The target is Terminal repeat-encoded protein, or possibly one domain of it.

Target sequence: MFNVTRSMIDKAIEIVSKETNNDYLKGDECYLMPIYYVGTMNVKNYLFEYKTYQNPDEIQERYFSVEELTED

Starting minibinder sequence: GNKKKIEKAVEKAAKTALKEHGDKIRVRIPIELPVGGKDLNIKANIVYDKKTDDLEAEVKFKADDYSDEVLDLVNYAIAKIIALGLAIRAANQ

Predicted structure:
Amino acid sequence: MFNVTRSMIDKAIEIVSKETNNDYLKGDECYLMPIYYVGTMNVKNYLFEYKTYQNPDEIQERYFSVEELTED
Amino acid sequence: GNKKKIEKAVEKAAKTALKEHGDKIRVRIPIELPVGGKDLNIKANIVYDKKTDDLEAEVKFKADDYSDEVLDLVNYAIAKIIALGLAIRAANQ
């Protein structure tokens, strides 16, 4: 239902690499996590946390929709 | 095995969470699993707000490699954490 796939992780890395002009620093703290909400609004997002070579001590955050991670 | 470790961690958290009082129920479940001689670190968080009926569940993981075994365990944990969150919400209706 809310599975994280290798394809989704690869897509997130691809997008972040392009958005940072290839400054994405792959490390032990790169991960993709689902966010699940219940109640009057059912919002499903994925949070990708990463670091950059320019600021290797700062964790950056990118929120992805399912559409962003599963389209072409 | 590793799935049983996830189940036991979630069951322990469920017993504690279902006895909590107050307007917000917060559950943090750190799970460390040996996978191929390395550690897979999963951090699960649930927050249920009784006043707004908002449930938030998240499962963070860190791994050097996104092997099929790692993703299978992560996805198993996701399913269990979402189920726990829904049980907490149901218990507080």

Every structure and outcome here is a computed prediction, and none has been confirmed by experiment.

## Variant 1

What would you expect from E58->M + N75->Y in the binder?

Prediction: Expect much weaker binding, so the starting sequence remains the working design. Strand residue E58 only grazes target M33 and P34, while helix residue N75 lies against target N3 and hydrogen-bonds to V4's backbone. The variant cannot be placed reliably. Tyrosine may be too bulky for that polar site, but neither edit is isolated.

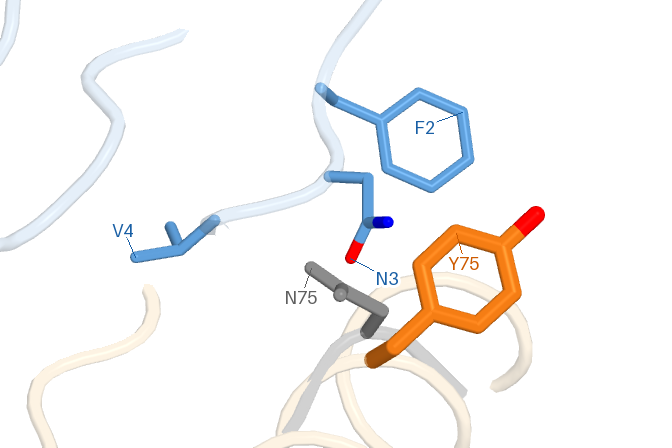
N75->Y near target F2, N3 and V4, with the old side chain gray, the new one orange and target residues blue. In every panel, a dashed line is a polar contact in that particular model; the discussion ignores those that don't recur across predictions.

## Variant 2

How would you characterise the effect of V59->Y + K62->M?

Prediction: Unfavourable, as binding suffers, and the edits are dropped. On the binder's strand, V59 skims target M33 and P34, and K62 rests on target E29 and Y31. The variant's position is uncertain, leaving no new contacts to explain the loss.

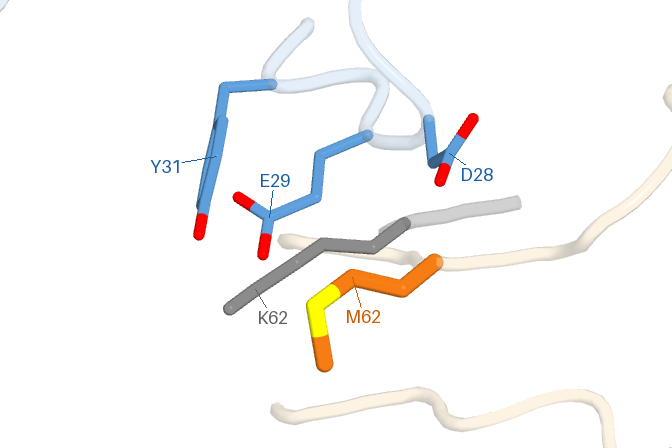
K62->M near target D28, E29 and Y31.

## Variant 3

Is it true that E58->R + K62->M would leave binding unaffected?

Prediction: No, binding would rise, and this becomes the working design. Arginine's long chain reaches target I35, where glutamate made little contact, while M62 keeps target E29 but leaves Y31. The edits share the credit. Since M62 is tolerated here, V59->Y is the likelier problem in variant 2.

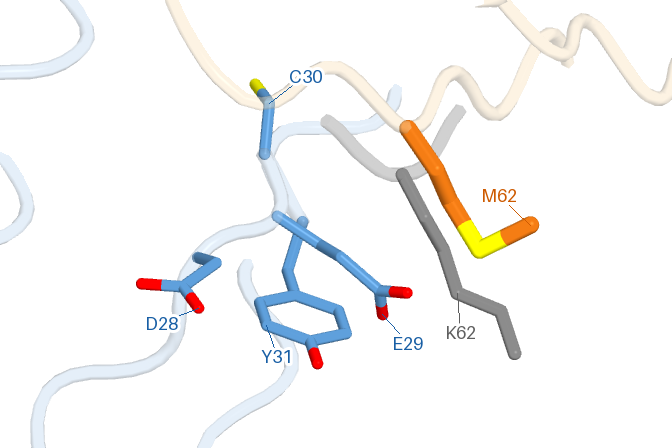
K62->M beside target D28, E29, C30 and Y31.

## Variant 4

Is L55->P + L86->F likely to hurt the interaction?

Prediction: Yes, it likely does, and the working design stands. Binder L55 pairs its backbone with target V38 and packs against it. Proline, which has no backbone NH to donate, loses both contacts. On the helix, F86 gives up leucine's contact with target Y36 and merely brushes M41.

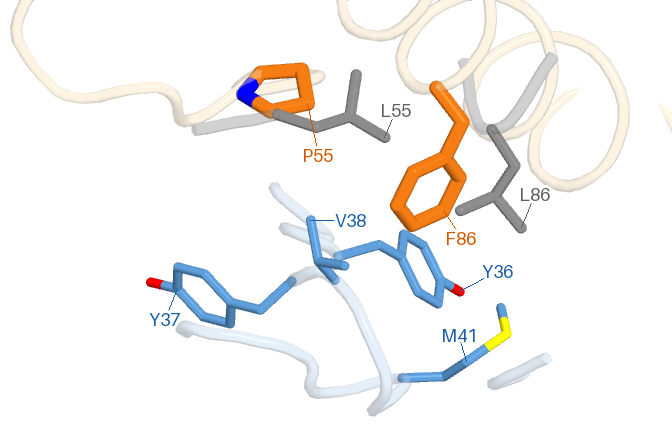
L55->P + L86->F near target Y36, Y37, V38 and M41.

## Variant 5

What should we expect from K60->R + F61->Y + D65->E?

Prediction: Expect roughly unchanged binding, so the edits are not kept. On the strand, R60 preserves lysine's salt bridge to target E49. Y61 still touches target V4 and adds C30 and L32, including a hydrogen bond to the latter's backbone. Loop position 65 makes no lasting contact either way. Binder Y66 loses target I9, perhaps offsetting the gains.

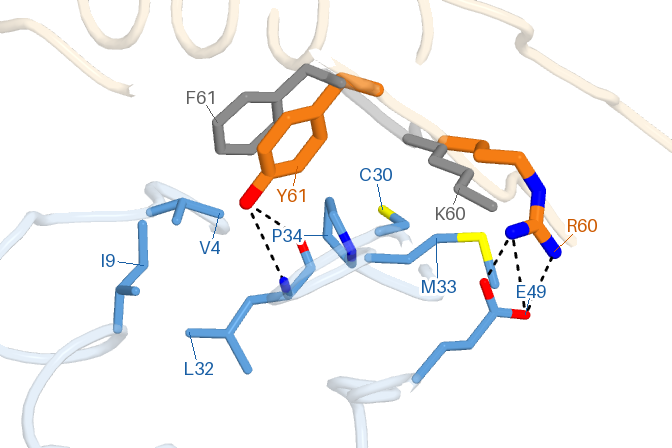
F61->Y + K60->R among target V4, C30, L32, M33 and E49.

## Variant 6

How would you describe the effect of L71->Q + I78->L, both on the binder's helix?

Prediction: Unfavourable, with weaker binding, and the working design stays. Glutamine keeps target T5 but trades leucine's packing on R6 for a hydrogen bond to its backbone. L78 holds target P34 and loses F2. Reduced nonpolar contact may be the cost, although binder Y66 gains contacts nearby.

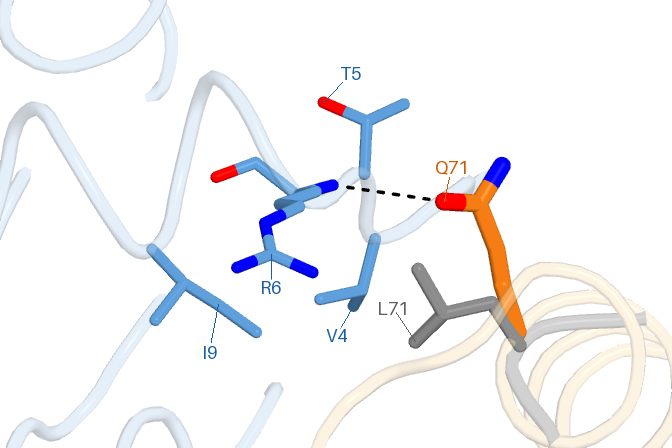
L71->Q beside target V4, T5, R6 and I9.

## Variant 7

Would binding be unaffected by A57->V + I78->K?

Prediction: No, it would rise, and both edits enter the working design. Valine, well suited to strands, keeps alanine's backbone hydrogen bond with target Y36 and adds side-chain packing. K78 still lies on target P34, and replaces isoleucine's packing on F2 with hydrogen bonds to F2's backbone and to N3. Either edit could be responsible.

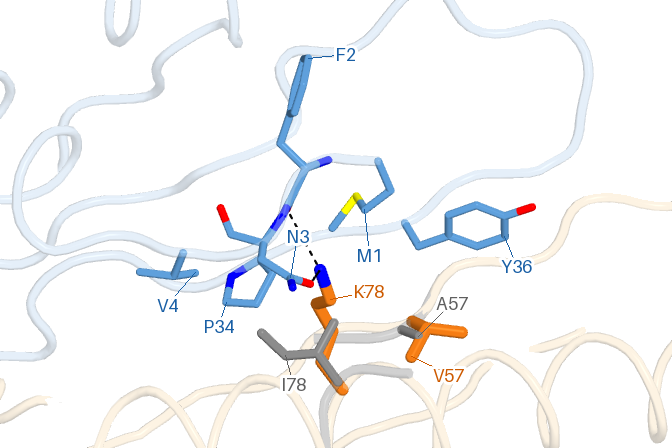
I78->K + A57->V near target F2, N3, P34 and Y36.

## Variant 8

Might E56->W + Y66->V hurt the interaction?

Prediction: Yes, probably badly, and neither edit is adopted. On the strand, W56 adds target I35 to glutamate's contact with Y37. In the loop, Y66 covers R6, I9 and I13 of a target helix and hydrogen-bonds to D10. Valine manages only a backbone bond to R6 and contact with Y31, so the loop plausibly loses more than the strand gains.

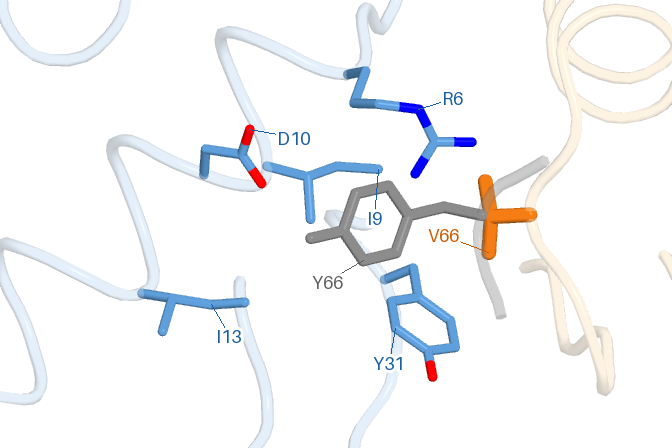
Y66->V near target R6, I9, D10, I13 and Y31.

## Variant 9

What would you expect if L55->Y + N75->H were applied?

Prediction: Expect far weaker binding, leaving the working design in place. The edits replace the strand residue paired with target V38 and the helix residue bonded to target V4. Rings may fit these sites poorly, but without a trustworthy model of the complex that remains a guess.

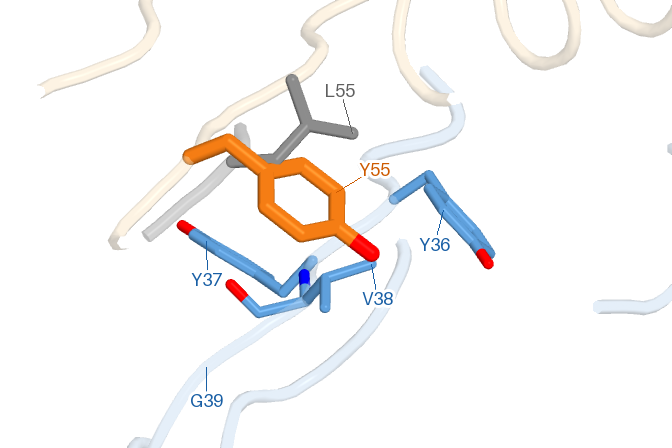
L55->Y, laid onto the earlier design's pose, near target Y36, Y37, V38 and G39.

## Variant 10

How would you characterise D65->E + L71->F?

Prediction: Unfavourable, since binding drops, and the variant is set aside. Position 65 still has no stable partner. F71 adds target V4 to leucine's T5, R6 and I9, but binder Y66 loses target I9 and D10. The larger ring may be crowding the tyrosine.

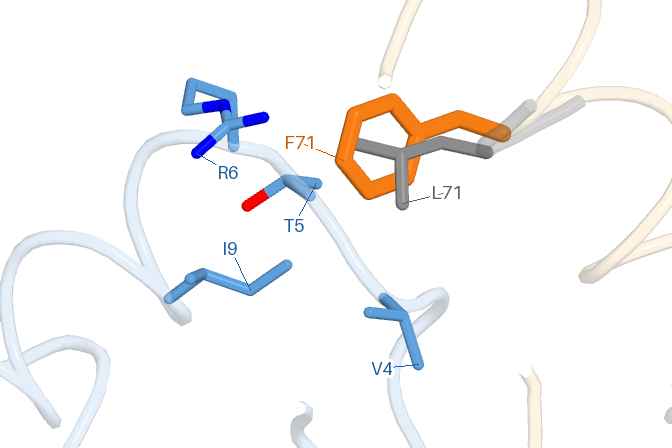
L71->F against target V4, T5, R6 and I9.

## Variant 11

Is it true that the loop edits D65->S + Y66->F would make no difference?

Prediction: No, binding would fall sharply, so the working design stays. S65, like aspartate, holds nothing on the target. F66 keeps target I9 and reaches C30, but loses I13 and the hydrogen bond to D10. The salt bridge from binder D68 to target R6 also goes. Tyrosine's hydroxyl may help position the whole loop.

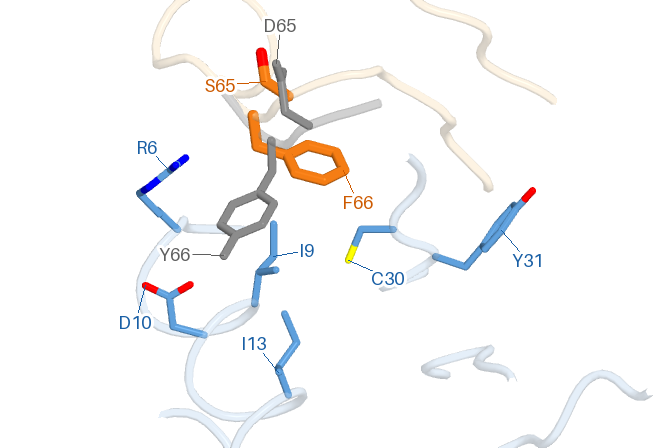
Y66->F + D65->S near target R6, I9, D10, I13 and C30.

## Variant 12

Could you say whether Y66->K + I82->L would hurt the interaction?

Prediction: Yes, it likely hurts a great deal, and the edits are discarded. K66 keeps target R6 and I9 and forms a salt bridge with D10, but misses I13. On the helix, L82 loses isoleucine's contacts with target M1 and Y36. The new charge pair apparently cannot repay the lost packing.

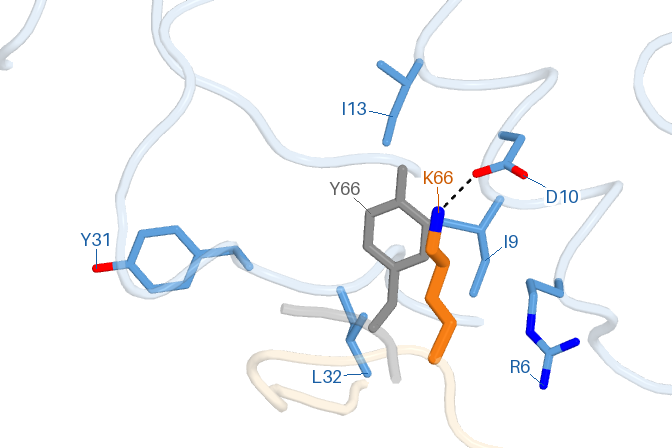
Y66->K near target R6, I9, D10 and I13.

## Variant 13

What would you expect from R58->Q + A63->L?

Prediction: Expect much weaker binding, so the working design is retained. The shorter Q58 keeps target M33 but loses I35. In the loop, alanine only grazes target Y31, whereas L63 reaches I9, C30 and F48. Farther off, binder K78 loses target N3 and binder L86 loses target Y36, suggesting that the added bulk may shift the binder.

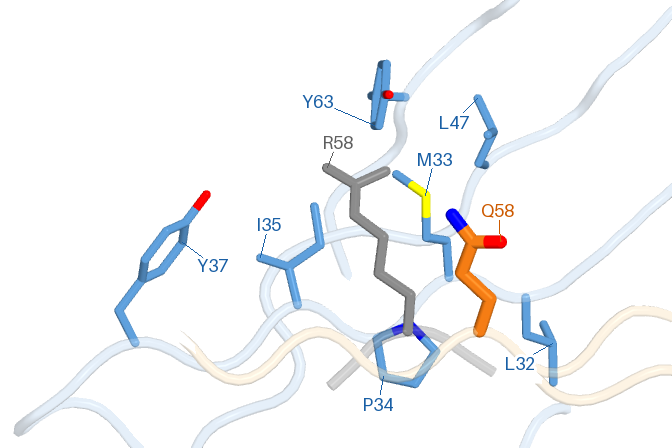
R58->Q near target M33, P34, I35 and Y37.

## Variant 14

How would you describe the effect of K60->S + D65->E + D68->E?

Prediction: Strongly unfavourable for binding, and nothing is carried forward. S60 still touches target M33 but cannot form lysine's salt bridge with E49. On the helix, E68 loses aspartate's bridge to target R6 despite having the same charge, so length seems to matter. E65 remains unengaged, and binder Y66 slips from target R6 and D10.

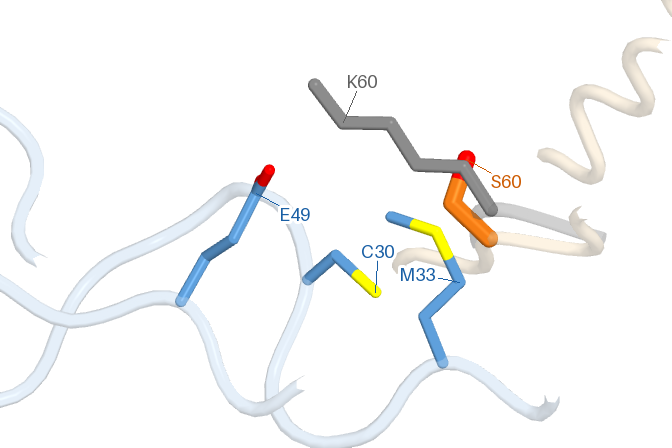
K60->S near target C30, M33 and E49.

## Variant 15

Would E56->W + D64->K + K78->L leave binding as it is?

Prediction: No, binding would rise, and all three edits join the working design. Glutamate touches only target Y37, while tryptophan's broad ring covers I35, Y37, M41 and V43. Loop residue D64 has no lasting contact, but K64 forms a salt bridge with target D28 and a backbone hydrogen bond to Y31. L78 exchanges lysine's hydrogen bonds for packing on target F2 and keeps P34.

No single edit can claim the gain. W56 and L78 each appear in an earlier unfavourable variant, so their companions seem to matter.

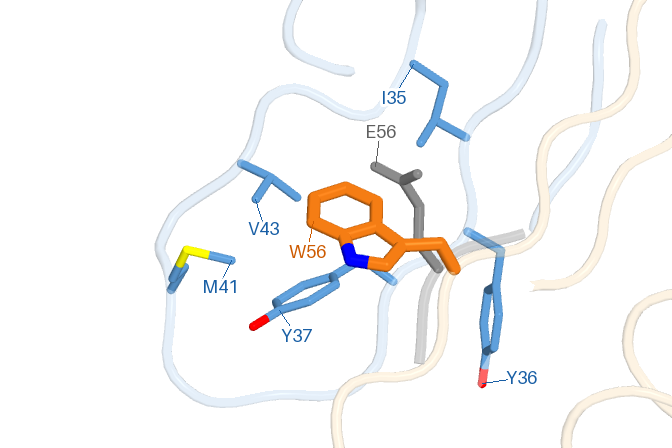
E56->W against target I35, Y36, Y37, M41 and V43.

## Variant 16

Is W56->R + M62->K + Y66->K likely to harm the interaction?

Prediction: Yes, probably severely, and the working design stands. R56 keeps target I35 and Y37 but loses M41 and V43. K62 holds target C30 and leaves E29, despite their opposite charges. K66 loses tyrosine's packing on target R6 and its bond to D10. Flexible charged chains seem to cover these surfaces less well.

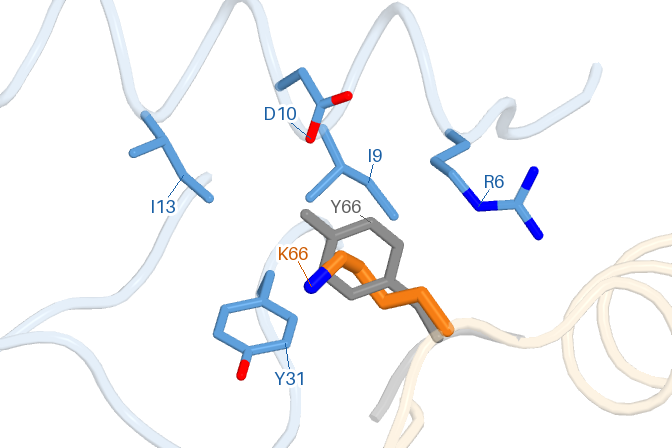
Y66->K beside target R6, I9, D10, I13 and Y31.

## Variant 17

What would you expect from the strand edits W56->L + F61->L?

Prediction: Expect weaker binding, so neither is kept. Of tryptophan's partners, L56 retains only target Y37, and L61 swaps target V4 and Y31 for P34. Binder K60 and Y66 also lose their links to target E49 and D10. Being nonpolar may not suffice where a ring supplies breadth.

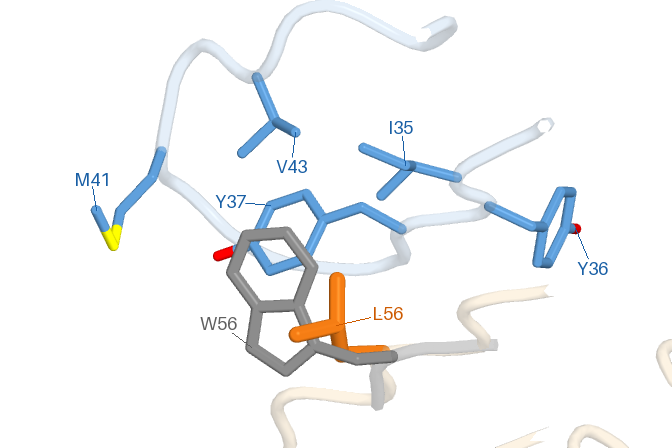
W56->L near target I35, Y36, Y37, M41 and V43.

## What the target wants

The best design is variant 15, which differs from the start by E56->W + A57->V + E58->R + K62->M + D64->K + I78->L. It is predicted to bind far better than the start, with a confidently modelled interface.

Final sequence: GNKKKIEKAVEKAAKTALKEHGDKIRVRIPIELPVGGKDLNIKANIVYDKKTDDLWVRVKFMAKDYSDEVLDLVNYALAKIIALGLAIRAANQ

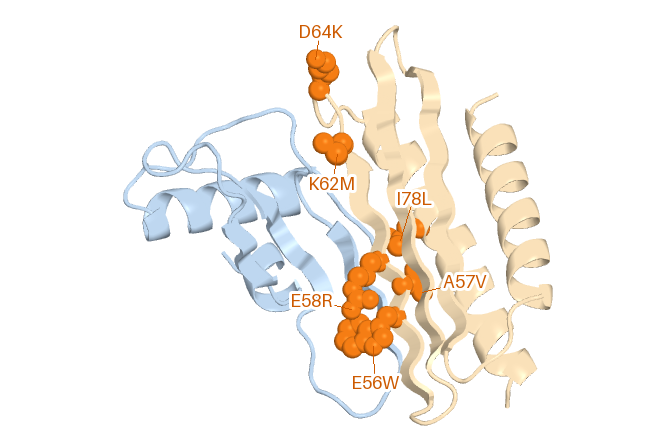
The whole final complex, with the target pale blue, the binder pale orange and side chains that differ from the start as orange spheres.

The predictions favor a binder strand whose L55, V57 and V59 pair backbones with target V38, Y36 and P34. Along it, they favor a broad aromatic at 56 over target I35, Y37, M41 and V43, a long side chain at 58 reaching I35, and an aromatic at 61 against V4.

In the binder's loop they favor tyrosine at 66, lying on target R6 and I9 and bonding to D10. Every variant replacing it is predicted to bind far worse, though each carries other edits too. The favored charge pairs are binder position 60, lysine or arginine, with target E49, binder K64 with target D28, and binder D68 with target R6.

On the binder's helix they favor L71 against target T5 and R6, N75 bonded to V4's backbone, and aliphatic L78, I82 and L86 over the surface formed by F2, P34 and Y36. Lysine also appears workable at 78.

With the caution that edits always come in groups, the predictions argue against proline at 55, rings at 55, 59, 71, 75 or 86, extra bulk at 63, and breaking the salt bridges at 60 and 68. A new contact appears worthwhile only when the surrounding interface survives it.